# Fitting a minibinder to an AsnC family regulator

The binder covered a surface of an AsnC family transcriptional regulator from Pseudomonadota, where a helix bearing acidic and hydrophobic side chains lay beside largely nonpolar strands and loops.

Target sequence: MSAMDEKDRKIINILQKDADITNAALGEQVGLSGPGVHERIKRLKAAGIILGNRLMIDPEKVGRSLLSFVLLKTNGSQKQQQVAQLVKVPEIEEIHSTAGQFSILLKVRTEGPAQMEELYERLYEIPGIDTSETVIVFKSFLDRGTYVPDIAT

Starting binder, a three-helix chain of 69 residues: SRRERRMERRLAFQQQIAEQAIAAGPEAIRAAERLLSEHIERLDPDDPDDRALAEFLEELLEVLAERRQ

Every complex described here was modelled, and every outcome was predicted from those models rather than measured. Below, Ser65, Leu66 and all residues numbered above 100 are the target's; the rest are the binder's. The starting design served as the running best until a variant outranked it.

## 1. Positions 9, 13, 32 and 53

Lysine in place of Arg9, leucine in place of Phe13, aspartate in place of Ala32 and glycine in place of Leu53 brought a large predicted loss. Phe13 had nestled against the target's Pro113, Met116, Tyr120 and Ile136, and Arg9 against Tyr124. The variant could not be placed reliably, leaving its contacts unknown.

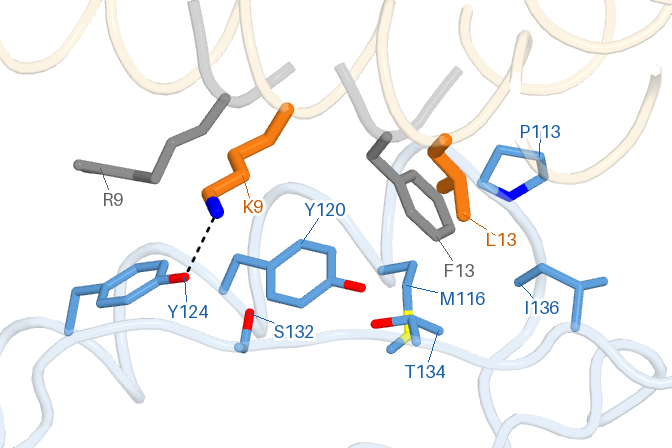
Leucine in place of Phe13 and lysine in place of Arg9 near Tyr120 and Tyr124, with old side chains gray, new ones orange and target residues blue. Throughout, dashed lines are the polar contacts of just the one model drawn; the description keeps to bonds found in a majority of the models.

## 2. Positions 13 and 53

With serine in place of Phe13 and isoleucine in place of Leu53, the variant ranked far lower. No dependable pose emerged. Small, polar serine probably could not cover phenylalanine's hydrophobic patch, though neither substitution was isolated.

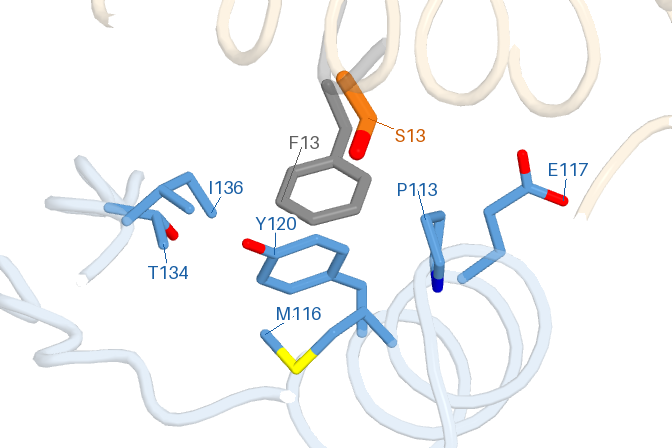
Serine in place of Phe13, near Met116, Tyr120 and Ile136.

## 3. Positions 6 and 35

Phenylalanine in place of Arg6 and tyrosine in place of Leu35 were expected to make a weaker binder. Both preserved the earlier packing, and tyrosine added a hydrogen bond to Ser65's backbone, so the contacts did not explain the loss.

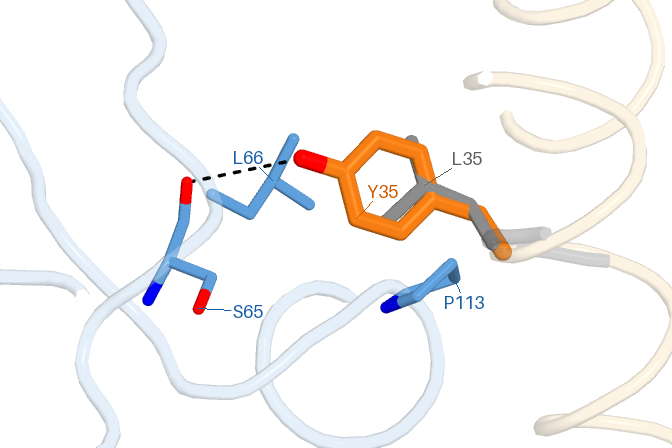
Tyrosine in place of Leu35, near Ser65, Leu66 and Pro113.

## 4. Positions 39 and 42

Glutamate in place of both His39 and Arg42 made binding less likely, by the model. His39's hydrogen bond to Glu117 and Arg42's salt bridge to Glu111 disappeared, although Gln16 gained a hydrogen bond to Thr134's backbone. The acidic surface plausibly repelled the new carboxylates.

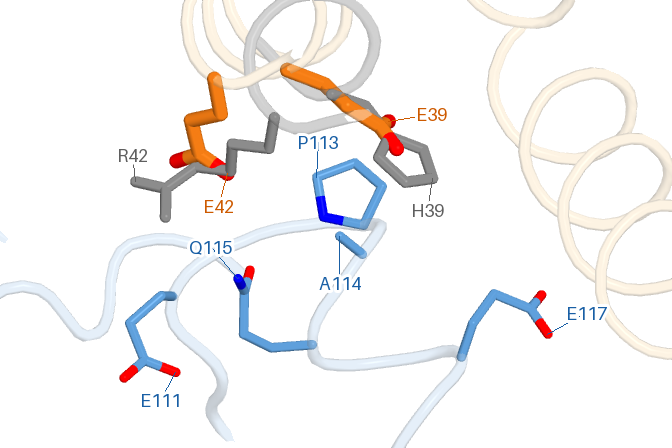
Glutamate in place of His39 and Arg42, near Glu111 and Glu117.

## 5. Positions 6, 20, 28 and 35

Lysine in place of Arg6, serine in place of both Gln20 and Leu35, and arginine in place of Ala28 ranked far lower. The binder's placement became uncertain. Gln20 had hydrogen-bonded to the backbone of Thr134 and Ile136, which serine may have been too short to reach.

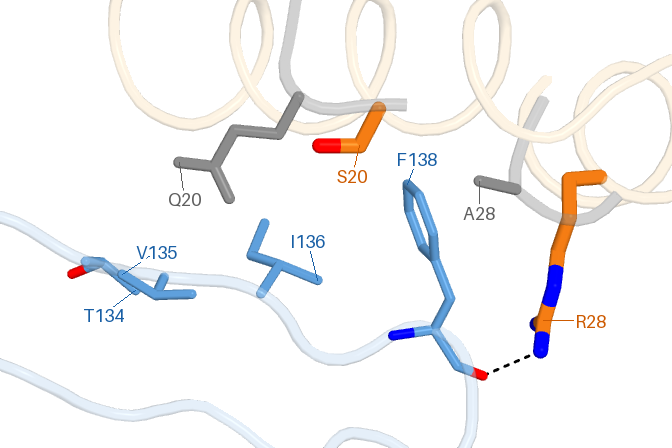
Serine in place of Gln20 and arginine in place of Ala28, near Thr134, Ile136 and Phe138.

## 6. Positions 31 and 35

Proline in place of Ala31 and phenylalanine in place of Leu35 left the ranking about level and were not kept. Proline, like alanine, only grazed Phe138. Phenylalanine retained leucine's contacts with Leu66 and Pro113 and also reached Ser65, without evident benefit.

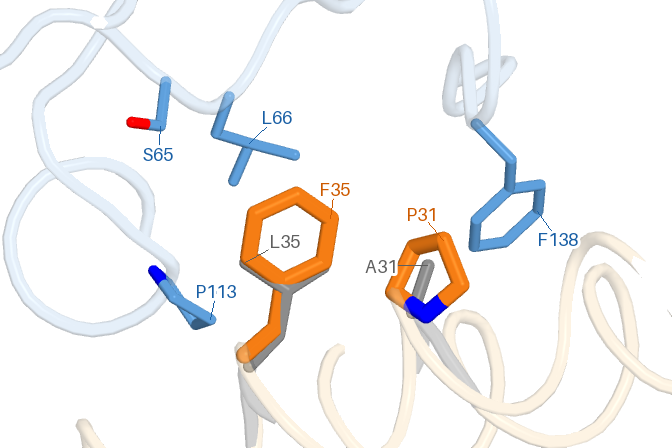
Phenylalanine in place of Leu35 and proline in place of Ala31, near Leu66 and Phe138.

## 7. Positions 13 and 17

Glutamate in place of Phe13 and lysine in place of Ile17 produced a large predicted loss. Both original residues had covered Pro113 and Ile136. Burying charges there would be costly, which may explain why no credible complex formed.

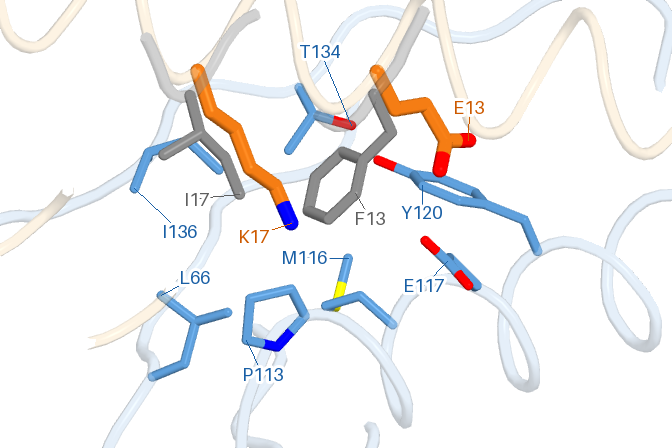
Glutamate in place of Phe13 and lysine in place of Ile17, overlaid on the earlier pose near Pro113 and Ile136.

## 8. Positions 16 and 39

With alanine in place of Gln16 and arginine in place of His39, the variant ranked higher and became the running best. Arginine kept histidine's packing and turned its hydrogen bond with Glu117 into a salt bridge. Position 16 gave up a marginal contact, and Gln20 stopped resting against Ile136. Charge pairing was a plausible reason for the gain, but the substitutions were only tested together.

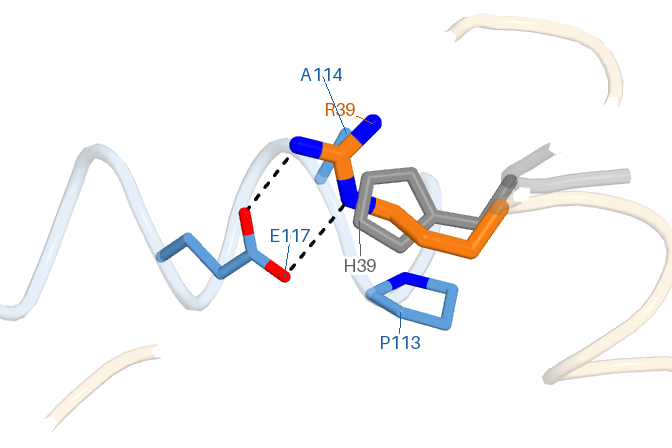
Arginine in place of His39, near Pro113, Ala114 and Glu117.

## 9. Positions 21, 35, 42 and 53

Valine in place of Ala21, Arg42 and Leu53, with alanine in place of Leu35, made predicted binding far less likely. No trustworthy pose remained. Shortening Leu35 may have left a gap over Pro113, while valine at 21 may have crowded Phe138.

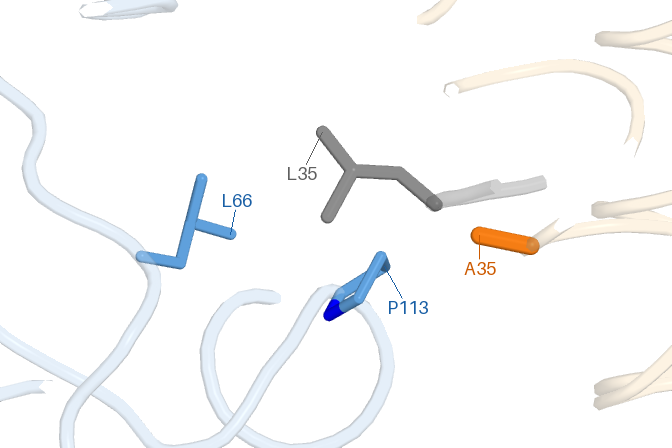
Alanine in place of Leu35, overlaid on the earlier pose near Leu66 and Pro113.

## 10. Positions 31 and 57

Arginine in place of Ala31 and isoleucine in place of Leu57 gave a predicted gain, and both were carried forward. Where alanine had merely brushed Phe138, arginine lay against it and hydrogen-bonded to the backbones of Ser65 and Phe138, a role suited to its long stem and polar tip. Position 57 still made no lasting target contact; elsewhere, Arg2 gained a salt bridge with Glu125.

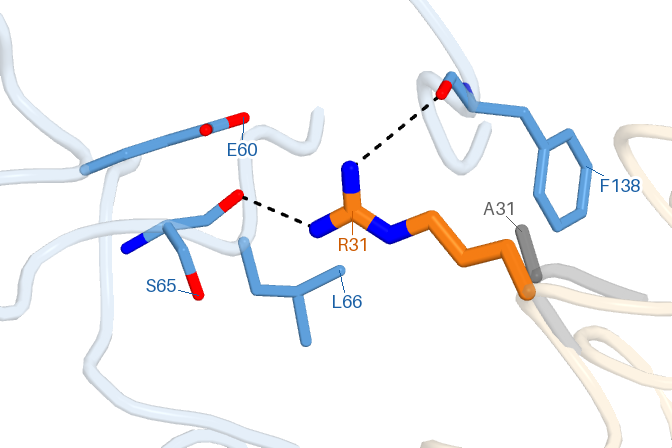
Arginine in place of Ala31, near Ser65 and Phe138.

## 11. Positions 13, 21, 39 and 58

Leucine in place of Phe13, glycine in place of Ala21, proline in place of Arg39 and arginine in place of Glu58 ranked far lower. The pose was unresolved. Beyond removing an aromatic ring and a partner for Glu117, these substitutions may have destabilized the helices, as glycine and proline often do.

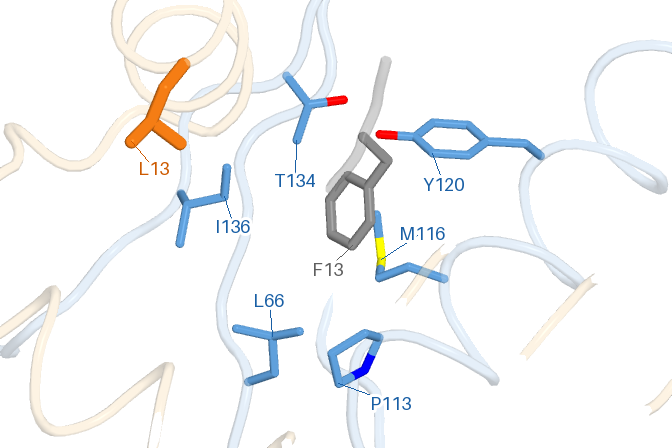
Leucine in place of Phe13, overlaid on the earlier pose near Met116 and Tyr120.

## 12. Positions 9, 13, 16 and 28

Isoleucine in place of Arg9, leucine in place of both Phe13 and Ala28, and glutamine in place of Ala16 were expected to make a much weaker binder. Isoleucine touched Tyr120 and Tyr124 but lacked the salt bridge Arg9 had by then formed with Glu121. Leu13 kept Pro113 and Met116 but lost Tyr120 and Ile136, suggesting that it could not span the patch. Arg31 also lost its bond to Ser65.

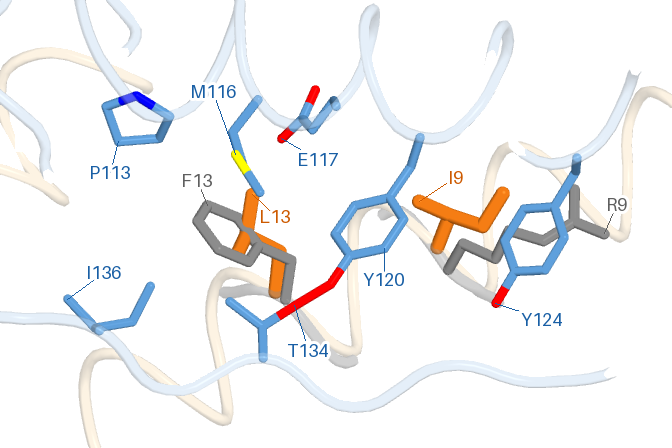
Leucine in place of Phe13 and isoleucine in place of Arg9, near Tyr120, Tyr124 and Ile136.

## 13. Positions 9 and 21

Serine in place of Arg9 and phenylalanine in place of Ala21 led to a large predicted loss. With no reliable placement, the reasons were conjectural: serine could not form Arg9's salt bridge, and phenylalanine perhaps collided with Phe138.

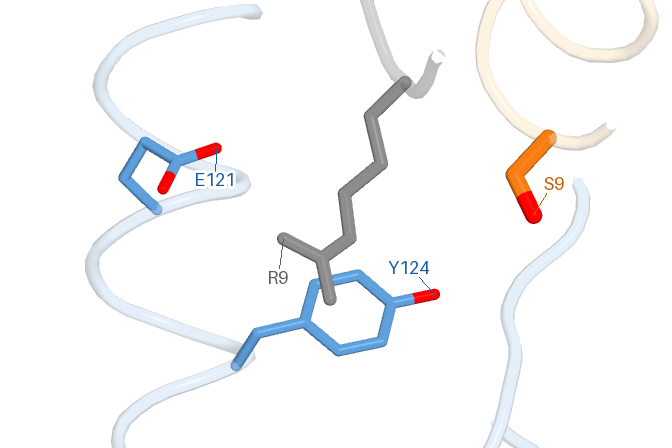
Serine in place of Arg9, overlaid on the earlier pose near Glu121 and Tyr124.

## 14. Positions 9, 10, 17 and 31

With histidine in place of Arg9, valine in place of both Arg10 and Ile17, and tyrosine in place of Arg31, the variant ranked far lower. Positions 9 and 10 lost their salt bridges to Glu121 and Glu117, and position 17 lost Pro113. Tyrosine lay against Leu66 and Phe138 without arginine's hydrogen bonds. New packing, including Ala24 on Phe138, apparently could not compensate.

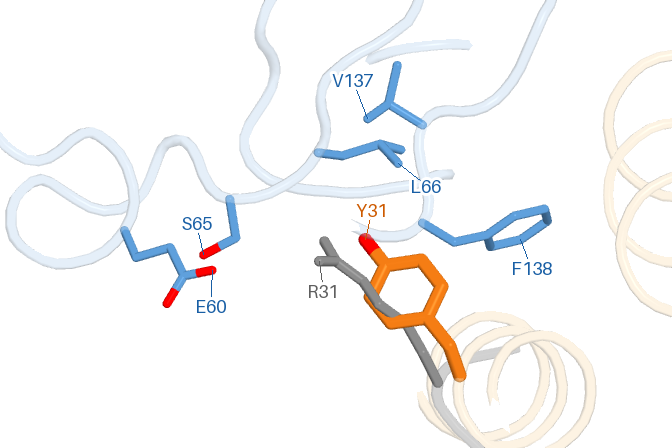
Tyrosine in place of Arg31, near Ser65, Leu66 and Phe138.

## 15. Positions 14 and 16

Tyrosine in place of Gln14 and valine in place of Ala16 left predicted binding essentially unchanged, so the running best stood. Tyrosine kept the Glu117 hydrogen bond and leaned on Pro113 and Glu117, while valine stayed peripheral. Ile17 and Arg39 lost contact with Pro113, perhaps cancelling any benefit.

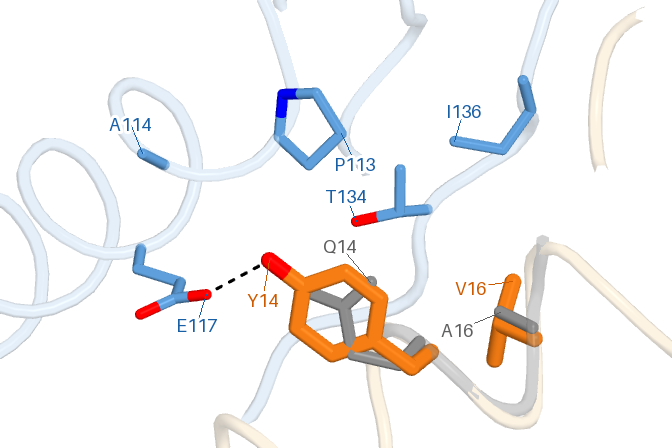
Tyrosine in place of Gln14 and valine in place of Ala16, near Pro113, Glu117 and Ile136.

## 16. Positions 28 and 39

Glycine in place of Ala28 and alanine in place of Arg39 made binding much less likely, by the model. Glycine scarcely reached Phe138, and alanine retained only Pro113, giving up Ala114 and the Glu117 salt bridge. Added contacts from Ala24 to Phe138 and Leu35 to Leu66 were seemingly insufficient.

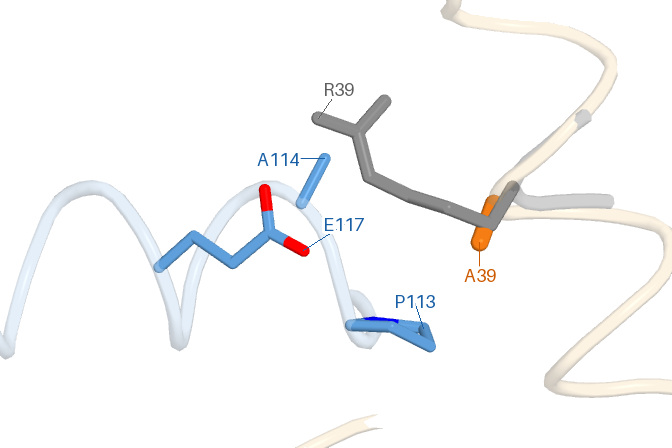
Alanine in place of Arg39, near Pro113, Ala114 and Glu117.

## 17. Positions 14, 27, 38 and 40

Histidine in place of Gln14, aspartate in place of both Glu27 and Glu38, and valine in place of Ile40 were expected to make a stronger binder, which became the running best. Like tyrosine earlier, histidine kept the Glu117 hydrogen bond and added packing against Pro113 and Glu117, but here Ile17 and Arg39 held their Pro113 contacts. The other new residues made no consistent target contact, though they may have contributed indirectly.

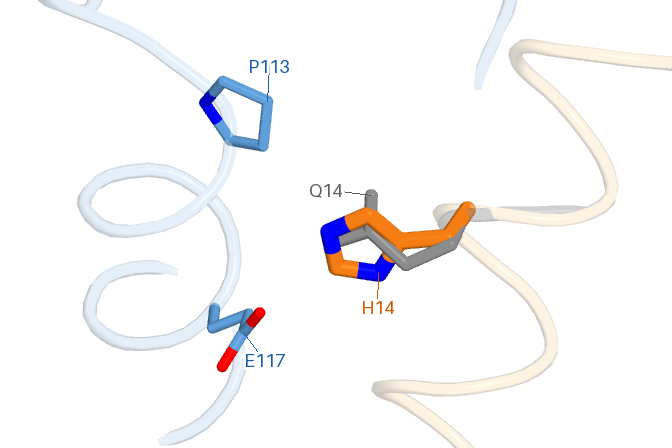
Histidine in place of Gln14, near Pro113 and Glu117.

## 18. Positions 6, 13, 31 and 32

Lysine in place of Arg6, alanine in place of Phe13, tryptophan in place of Arg31 and valine in place of Ala32 brought a large predicted loss. No convincing arrangement emerged. Alanine presumably left the hydrophobic patch uncovered, and tryptophan was unlikely to reproduce arginine's hydrogen bonds.

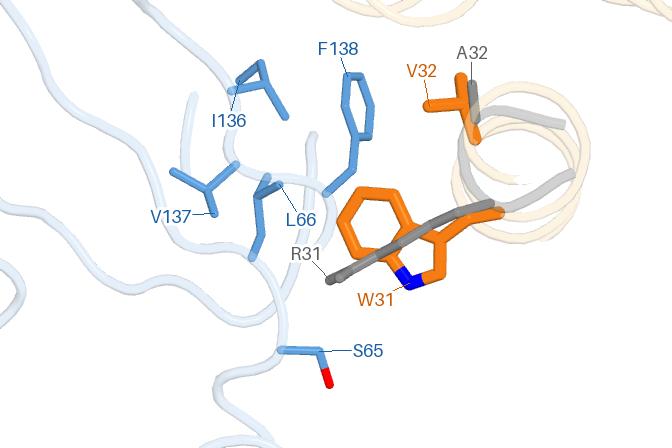
Tryptophan in place of Arg31 and valine in place of Ala32, near Ser65 and Phe138.

## What this target wanted from a binder

The overall best was variant 17, which also carried the substitutions of variants 8 and 10. It ranked far above the start, with a confidently predicted interface.

Final binder: SRRERRMERRLAFHQAIAEQAIAAGPDAIRRAERLLSDRVERLDPDDPDDRALAEFIEELLEVLAERRQ

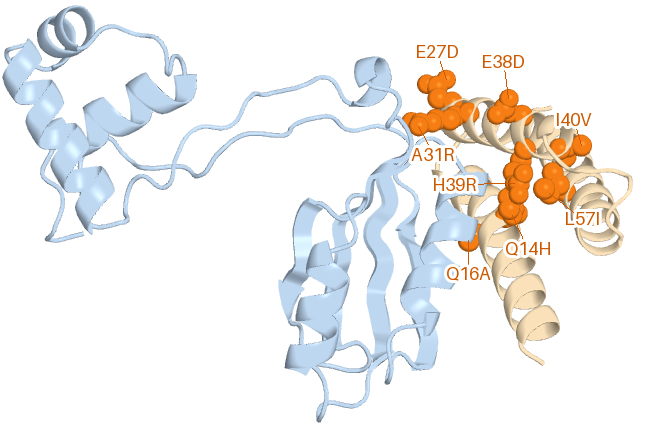
The whole final complex, with the target pale blue, the binder pale orange and side chains that differ from the start as orange spheres.

The predictions favored a hydrophobic centre, with Phe13 spanning the target's Pro113, Met116, Tyr120 and Ile136, supported by Ile17 and Leu35. Every variant that replaced Phe13 ranked far lower, although each carried other substitutions too. Around the target's Phe138, they favored alanine at 21 and 28, together with long polar side chains, Gln20 and Arg31, that could hydrogen-bond to the target's backbone.

Along the acidic helix, the predictions favored positive charge: Arg10 and Arg39 paired with Glu117, Arg9 with Glu121, and Arg2 with Glu125, while His14 combined packing with a hydrogen bond. They disfavored combinations that shrank or charged the hydrophobic centre, set acids against the target's glutamates, removed those salt bridges, enlarged Ala21, or introduced glycine into the helices.